# Mutating a nanobody against a CBS domain-containing protein

The starting design is a 113-residue nanobody that sits on a CBS domain-containing protein from Actinomycetes, mainly through its CDR2 and CDR3 loops. All structures and binding changes here come from computer prediction, with nothing measured in the lab.

Target sequence: MPLLSARRLARRATLVTPDTPLAEAVRRAHTDHAGALVVVDHDGAPRGLVSEKAVTQTPEHRRPWVTVGDLTRGLEPDLTLPADLRGEALIEALRRAPAPEYLLLEPDGRVYGVLTVSDVDRTFTGI

Starting design: DVQLVESGGGLVQPGGSLRLSCAASESIVKDNSMAWYRQGPGEQRELVAVISLIDLTNYADSVKGRFTISRDNAKNMVYLLMSNLRPEDTAVYYCNRDNQPPWGQGTQVTVSS

Co-folded model of the target and the binder:
């Protein structure tokens, strides 16, 4: 079996501030080849995940005029995980606070990326 | 209910290319993250590529740079363009939403000299 590692399984994120226009944020994520959009404060502290469902509900011609801050799902303590989690510790963390996705943080609190449960082998984790 | 039909597989030489297609209901493709998985002989199904609701993509390390996932919401289709194929890419390929039942029949890709 591959060794489970949050860093290896993570989707790379494009980091934007709350005042970033939605059209610009999506364009940057595509240019960066990112797998997720994360909202951070100007000093890099995590604020939340952009709700992709809310983006799709925003008509394309309005997206230059809407900011990502309007579409951010806030962080709950259970939805962040250390990026260094591996193996059994990762599995236990996922079981303790089940969620479809998690924000992965570096030790200094900066965003590393996003872990989604669908990217983890469901048979292996039992989730 | 959800229906998924994969096609486009076949026998190809190493270094070759294939384009896989997945036909799904309109409500499933435009409203979900969609992914390709593969299952080799005696192996568990593994994630290959995923495309989000706003077309953000992620790939397994083993296929990054060689495979491209895309979708066409108007046609209710998901695609996987595979290039520079290797023997280890031999597997049955499935499209799915978020690794959830039901699964389609899949399409066989065989890379052999």
């Amino acid at each position: 079996m591959p060794l489970l590692s949050a860093r290896r399984l993570a989707r790379r994120a494009t980091l934007v501030t709350p005042d970033t226009p939605l059209a610009e944020a999506v364009r940057r994520a595509h240019t960066d080849h990112a797998g997720a959009l994360v909202v951070v404060d100007h000093d890099g502290a995590p604020r939340g995940l952009v709700s992709e469902k809310a983006v799709t509900q925003t008509p394309e011609h309005r997206r230059p005029w809407v900011t990502v801050g309007d579409l951010t799902r806030g962080l709950e303590p259970d939805l962040t995980l250390p990026a260094d989690l591996r193996g059994e510790a990762l599995i236990e963390a996922l079981r303790r606070a089940p969620a479809p996705e998690y924000l992965l943080l570096e030790p200094d609190g900066r965003v590393y990326g996003v872990l989604t449960v669908s990217d983890v082998d469901r048979t292996f984790t039992g989730i | 209910d959800v229906q998924l039909v994969e096609s486009g597989g076949g026998l190809v030489q190493p270094g070759g290319s294939l384009r896989l297609s997945c036909a799904a209901s309109e409500s499933i493709v435009k409203d979900n993250s969609m992914a390709w998985y593969r299952q080799g002989p005696g192996e568990q199904r593994e994630l290959v590529a995923v495309i989000s609701l706003i077309d953000l993509t992620n790939y397994a390390d083993s296929v990054k740079g060689r495979f491209t996932i895309s979708r066409d919401n108007a046609k209710n289709m998901v695609y996987l363009l595979m290039s520079n194929l290797r023997p280890e890419d031999t597997a049955v390929y499935y499209c799915n939403r978020d690794n959830q039942p039901p699964w389609g029949q899949g399409t066989q890709v065989t890379v052999s000299s």

Residues are numbered sequentially along each chain, not by an antibody scheme. In CDR2, the binder's Ser52, Leu53 and Ile54 gather around the target's helical Glu52, while Leu56 lies on a nearby patch of alanine and glycine. The binder's Val50 and Asn58 meet the target's Arg11, and framework Leu47 rests on the target's Asp119. In CDR3, the backbones of Asp98 and Asn99 hydrogen-bond to the target's Arg122.

Each variant is made from the current lead, the best design so far, and compared with it.

## 1. Binder positions 52 and 53

This variant has threonine in place of Ser52, which hydrogen-bonds to the target's Glu52, and methionine in place of Leu53, which lies against the target's Glu52, Lys53 and Thr56. How is it predicted to bind compared with the starting design?

It is predicted to bind more tightly and becomes the current lead. Threonine keeps the hydrogen bond and also nestles against Glu52, plausibly through its extra methyl group. Methionine gives up the Thr56 contact, and the binder's Asn99 gains a hydrogen bond to the target's Ser118 backbone. Neither mutation can be credited alone.

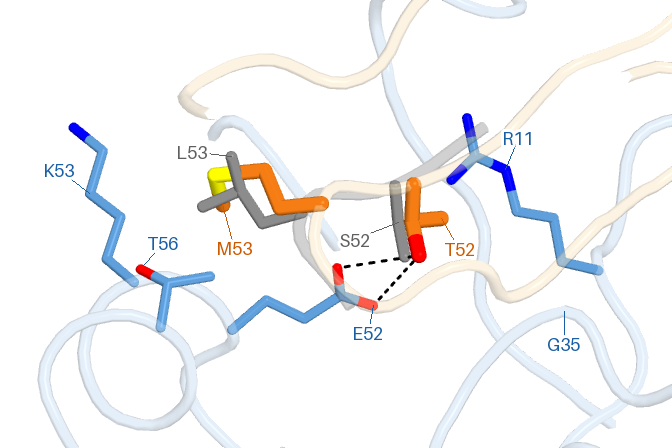
Threonine in place of Ser52 and methionine in place of Leu53 near the target's Glu52, Lys53 and Thr56, with old side chains gray, new ones orange and target residues blue. These views use one predicted model apiece and draw its polar contacts as dashes; the text follows the consensus of the predictions, so the two can differ.

## 2. Binder position 98

In the current lead, Asp98 only grazes the target's Ser118 and Arg122. Would glutamate in place of Asp98 likely compromise the binder's hold?

Yes, the modelled hold weakens. Glutamate forms salt bridges with the target's Arg11 and Arg122, but also approaches its negatively charged Asp119. Next door, the binder's Asn99 loses its hydrogen bonds to the target's backbone, a cost that may outweigh the new charge pairs.

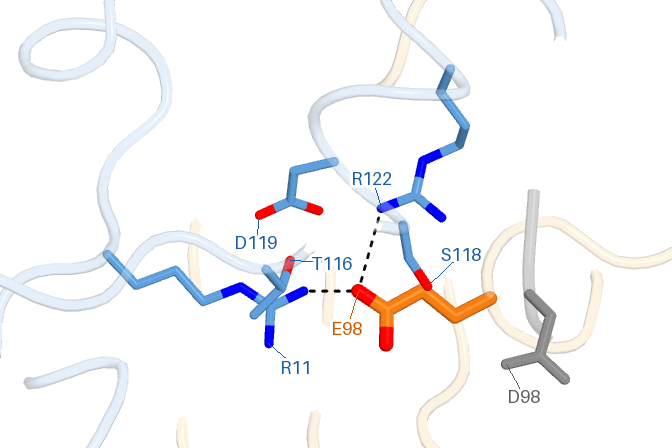
Glutamate in place of Asp98, with the target's Arg11, Ser118, Asp119 and Arg122.

## 3. Binder position 99

Asn99 hydrogen-bonds to the backbone of the target's Ser118 and Val120. How does predicted affinity change with threonine in place of Asn99?

Predicted affinity falls sharply. Threonine merely brushes the target's Ser118 and Arg122. It is polar too, but shorter and branched, and probably cannot reach the backbone groups that asparagine's amide engages.

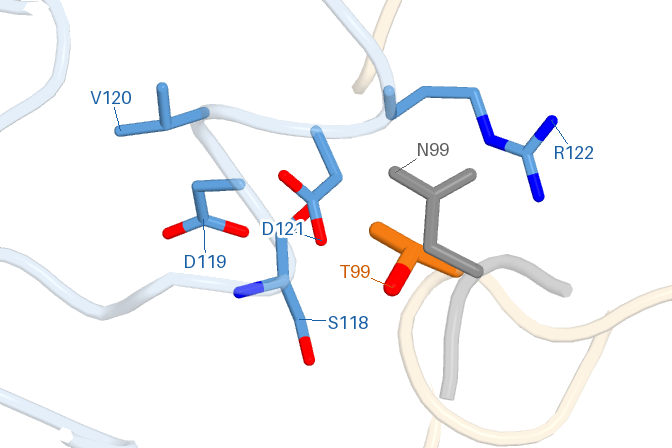
Threonine in place of Asn99, beside the target's Ser118 through Arg122.

## 4. Binder positions 55 and 99

Here glutamine is in place of Asp55, which hardly contacts the target's His30, and aspartate is in place of Asn99, which bonds to the target's backbone. Is this a predicted improvement?

No, it is a large regression, and the model cannot place the binder reliably. Aspartate has asparagine's shape but lacks its hydrogen-donating amide, and brings negative charge toward the target's Asp119. That is a plausible cause, though the glutamine may contribute.

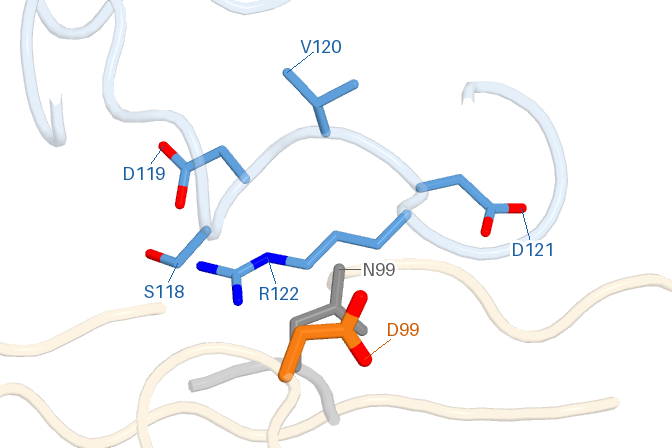
Aspartate in place of Asn99, overlaid on the lead's pose beside the target's Ser118 through Arg122.

## 5. Binder positions 58 and 99

Asn58 rests against the target's Arg11, and Asn99 bonds to its Ser118 and Val120. With leucine in place of Asn58 and threonine in place of Asn99, does predicted binding drop?

Yes, steeply. Leucine only skims Arg11 and Asp119, and threonine leans on Arg122 without the backbone bonds. The binder's Tyr37 picks up Arg122 while its Leu47 leaves Asp119. Thr99 is already very costly alone, so this says little about leucine.

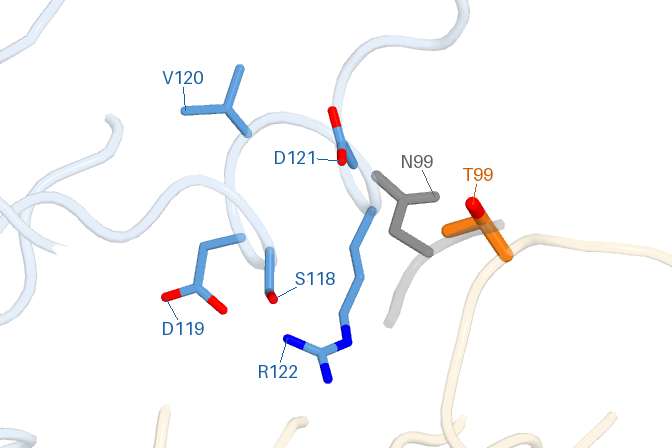
Threonine in place of Asn99, with the target's Ser118, Val120 and Arg122.

## 6. Binder position 54

Ile54 fits against the target's Glu52 and Val55, and its backbone hydrogen-bonds to the target's His30 and Glu52. Can valine in place of Ile54 out-bind the current lead in the model?

No, it falls far short, and no dependable binding arrangement emerges. Valine offers the same backbone groups and is just one carbon smaller, which suggests that isoleucine's exact fit helps seat the loop.

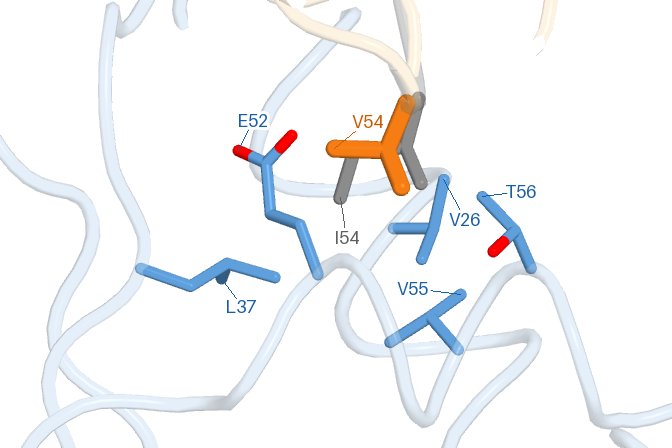
Valine in place of Ile54, overlaid on the lead's pose near the target's Val26, Leu37, Glu52 and Val55.

## 7. Binder positions 54 and 98

This variant puts phenylalanine in place of Ile54, which contacts the target's Glu52 and Val55, and tyrosine in place of Asp98, at the fringe of its Ser118 and Arg122. How does its predicted binding compare with the lead's?

It is predicted to bind far more weakly, with its placement uncertain. An aromatic ring may be too bulky for the space isoleucine fills, but the tyrosine could equally disturb CDR3.

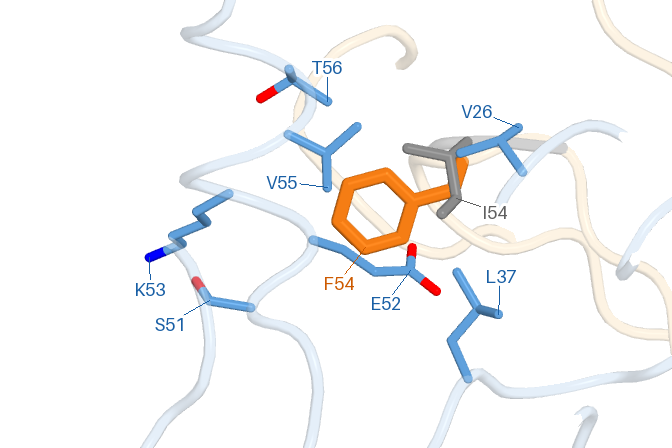
Phenylalanine in place of Ile54, overlaid on the lead's pose near the target's Val26, Leu37, Glu52 and Val55.

## 8. Binder positions 52 and 99

Thr52 bonds to and lies against the target's Glu52, while Asn99 engages the target's backbone. Would serine in place of Thr52, with aspartate in place of Asn99, likely loosen the hold?

Yes, the predicted hold is much looser. Serine keeps the hydrogen bond but not the packing, and aspartate makes no lasting contact with the target. Losing the amide at 99 seems the larger problem, although neither mutation is tested alone.

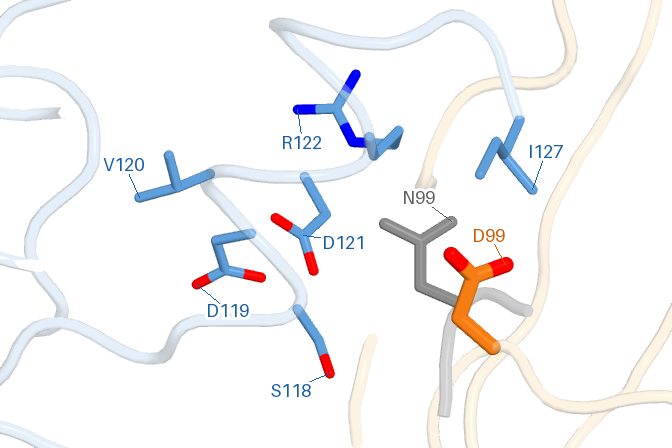
Aspartate in place of Asn99, with the target's Ser118 through Arg122 and Ile127.

## 9. Binder positions 50 and 56

Val50 touches the target's Arg11, and Leu56 covers its Ala29, Gly35 and Ala36. What happens to predicted affinity with threonine in place of Val50 and asparagine in place of Leu56?

It falls a long way, and the model finds no convincing fit. Both mutations put polar groups where hydrocarbon met the target. The alanine and glycine patch has no polar side chains to partner asparagine, but either change could be responsible.

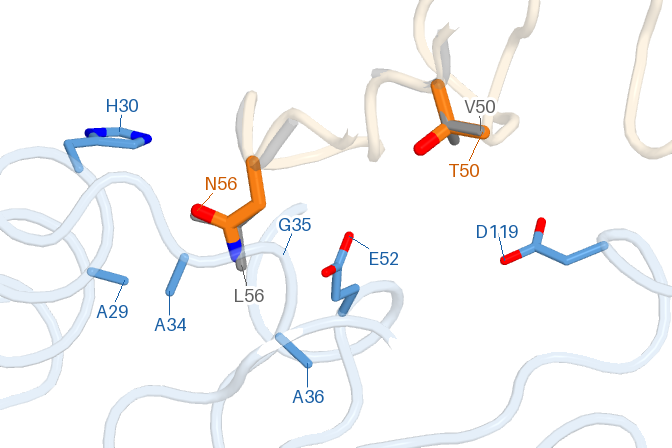
Threonine in place of Val50 and asparagine in place of Leu56, overlaid on the lead's pose near the target's Ala29, Gly35, Ala36 and Asp119.

## 10. Binder positions 52 and 53

Thr52 and Met53 both hydrogen-bond to the target's Glu52, the latter through its backbone, and Met53 also contacts the target's Lys53. Does asparagine in place of Thr52, with tyrosine in place of Met53, improve predicted binding?

No, it is a major step back, leaving the binder's position in doubt. Both side chains are larger and might crowd the bonds around Glu52, though their separate effects are unknown.

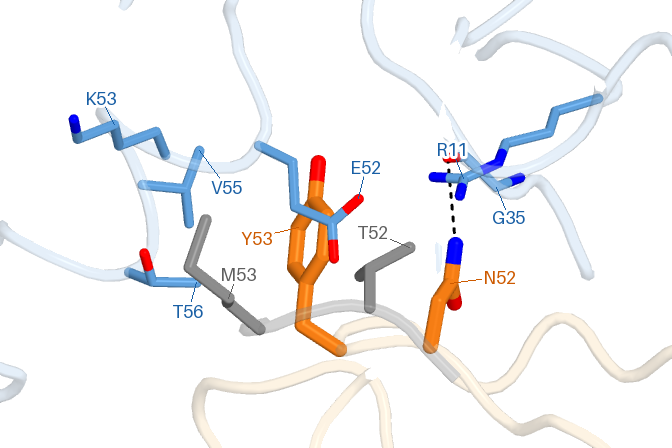
Asparagine in place of Thr52 and tyrosine in place of Met53, near the target's Glu52, Lys53 and Thr56.

## 11. Binder position 57

Thr57, in CDR2, makes only glancing contact with the target's loop at His33, Ala34 and Gly35. With isoleucine in place of Thr57, does predicted binding drop?

No, it climbs, and this variant becomes the current lead. Isoleucine stays just as peripheral, while the binder's distant Gln44 gains a hydrogen bond to the target's Thr123. The local contacts do not explain the gain; an indirect effect on loop shape is possible.

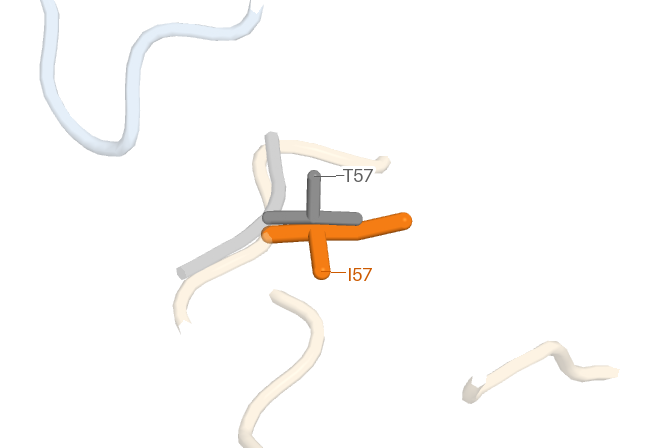
Isoleucine in place of Thr57, with no target residue near enough to be drawn.

## 12. Binder position 98

In this lead, the backbone of Asp98 hydrogen-bonds to the target's Arg122. Can glutamate in place of Asp98 out-bind it in the model?

No, it falls short. Glutamate forms a salt bridge with the target's Arg11 and a hydrogen bond to Ser118, but again sits near Asp119. The binder's Asn99 loses its bond to the Ser118 backbone, Val50 leaves Arg11, and Gln44 releases Thr123. The new contacts appear to come at the expense of established ones.

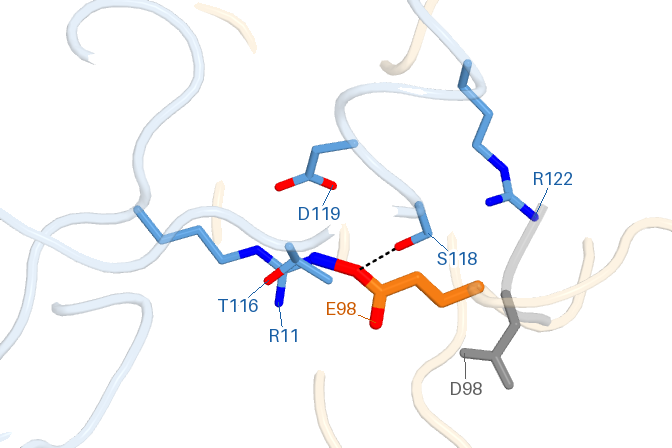
Glutamate in place of Asp98, beside the target's Arg11, Ser118, Asp119 and Arg122.

## 13. Binder positions 50 and 55

This variant has isoleucine in place of Val50, which meets the target's Arg11, and glutamate in place of Asp55, which skirts its His30. How is it predicted to bind relative to the lead?

It is predicted to bind much more weakly. The new side chains keep the same contacts, yet the binder's Leu56 loses the target's Ala29 and Asp98 loses its bond to Arg122. The added bulk may shift the binder, but the contacts do not show which mutation matters.

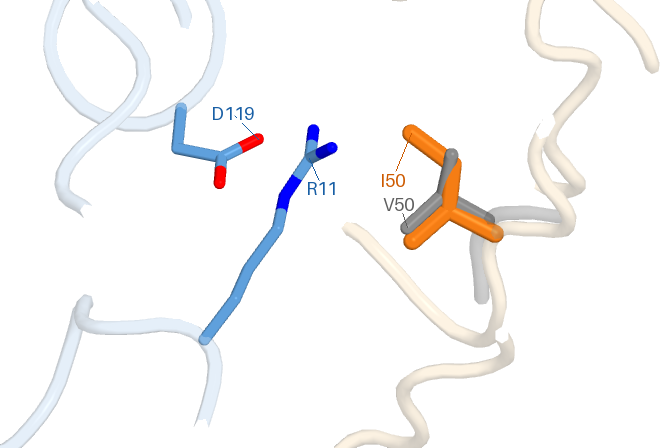
Isoleucine in place of Val50, with the target's Arg11 and Asp119.

## 14. Binder positions 50 and 53

Val50 rests on the target's Arg11, and Met53 on its Glu52 and Lys53. Would proline in place of Val50, with leucine in place of Met53, likely compromise the hold?

That is unlikely: the predicted hold tightens, and this variant becomes the current lead. Proline keeps the Arg11 contact, and leucine regains the target's Thr56. The binder's Gln44 bond to Thr123 disappears, as does Asn99's packing against Arg122. Leucine's broader contact or proline's rigidity could be helping; the two are not separated.

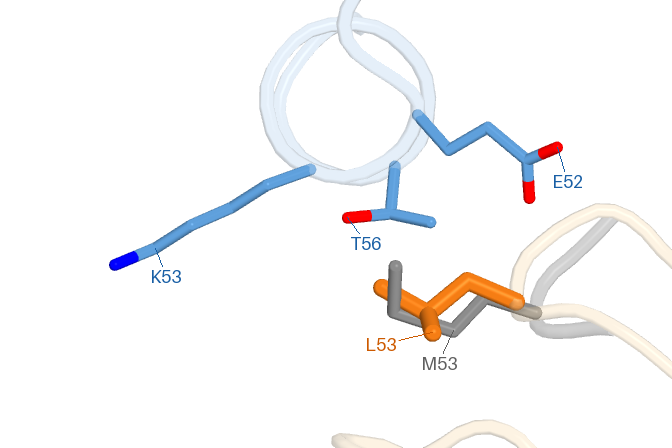
Leucine in place of Met53, with the target's Glu52, Lys53 and Thr56.

## 15. Binder positions 50 and 99

Pro50 contacts the target's Arg11, and Asn99 hydrogen-bonds to its Ser118, Val120 and Arg122. How does predicted affinity respond to valine in place of Pro50 and phenylalanine in place of Asn99?

It plunges, and the model cannot settle on a complex. Valine served in earlier leads, so suspicion falls mainly on phenylalanine, whose bulky ring cannot replace the amide's hydrogen bonds.

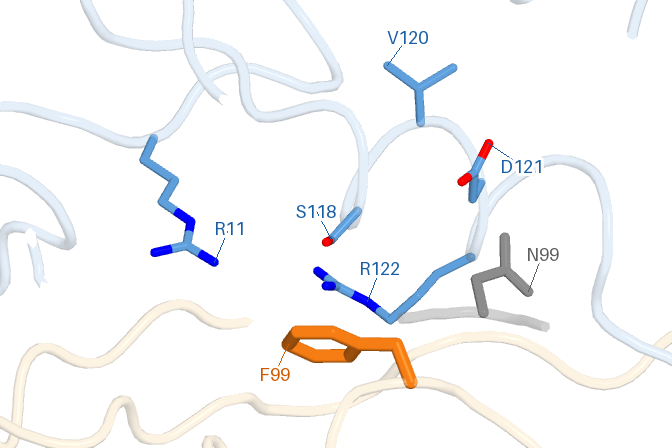
Phenylalanine in place of Asn99, near the target's Arg11, Ser118, Val120 and Arg122.

## 16. Binder position 98

Asp98 bonds through its backbone to the target's Arg122. Is valine in place of Asp98 a predicted improvement?

No, it is a regression. Valine settles against the target's Ser118, but the backbone bonds from positions 98 and 99 to Arg122 are gone. Uncharged valine disturbs Asn99 much as glutamate does, suggesting that aspartate helps by keeping this stretch of CDR3 in position.

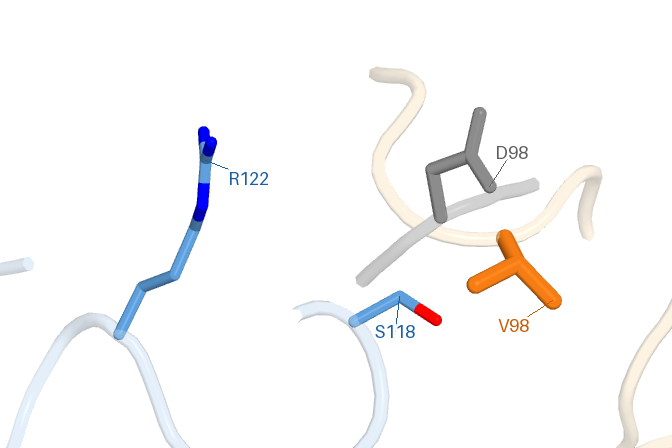
Valine in place of Asp98, with the target's Ser118 and Arg122.

## 17. Binder positions 56 and 99

Leu56 lies across the target's Ala29, Gly35 and Ala36, and Asn99 bonds to its Ser118, Val120 and Arg122. With phenylalanine in place of Leu56 and alanine in place of Asn99, does predicted binding drop?

Yes, it drops heavily, and no trustworthy pose remains. Alanine removes the amide, which could be enough by itself. Phenylalanine may also overfill its patch, but that remains uncertain.

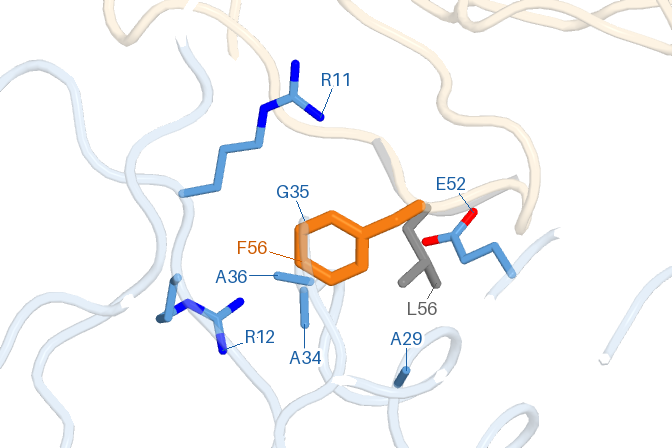
Phenylalanine in place of Leu56, overlaid on the lead's pose near the target's Ala29, Gly35 and Ala36.

## What this target wants from a binder

The best design is variant 14, with proline in place of Val50, threonine in place of Ser52 and isoleucine in place of Thr57; position 53 is back to leucine. It is predicted to bind far better than the starting design, and its interface is modelled with confidence.

Final design: DVQLVESGGGLVQPGGSLRLSCAASESIVKDNSMAWYRQGPGEQRELVAPITLIDLINYADSVKGRFTISRDNAKNMVYLLMSNLRPEDTAVYYCNRDNQPPWGQGTQVTVSS

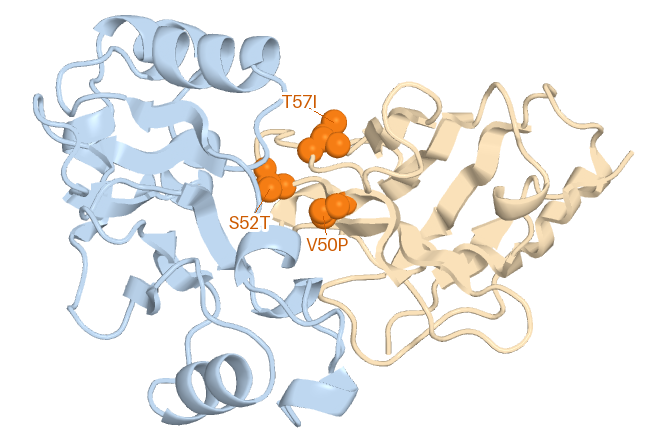
The final complex, with the target pale blue, the binder pale orange and the side chains that differ from the start as orange spheres.

In CDR2, the predictions favor a small hydroxyl side chain at 52 to bond with the target's Glu52, leucine at 53 along that helix, and isoleucine specifically at 54. Leucine at 56 suits the alanine and glycine patch, and compact, nonpolar proline or valine at 50 suits the spot beside the target's Arg11. Only the preference at 54 among these rests on a lone mutation. Isoleucine at 57 is also favored, despite little direct contact.

In CDR3, the predictions favor asparagine at 99, bonding to the backbone of the target's Ser118 and Val120, with aspartate beside it at 98. Every variant that replaces Asn99 fares far worse in the model.

The predictions argue against removing that amide, trimming Ile54, or adding salt bridges that displace existing hydrogen bonds and bring negative charge near the target's Asp119. Aromatic rings at the interface also look unpromising, though each is tested only alongside another mutation.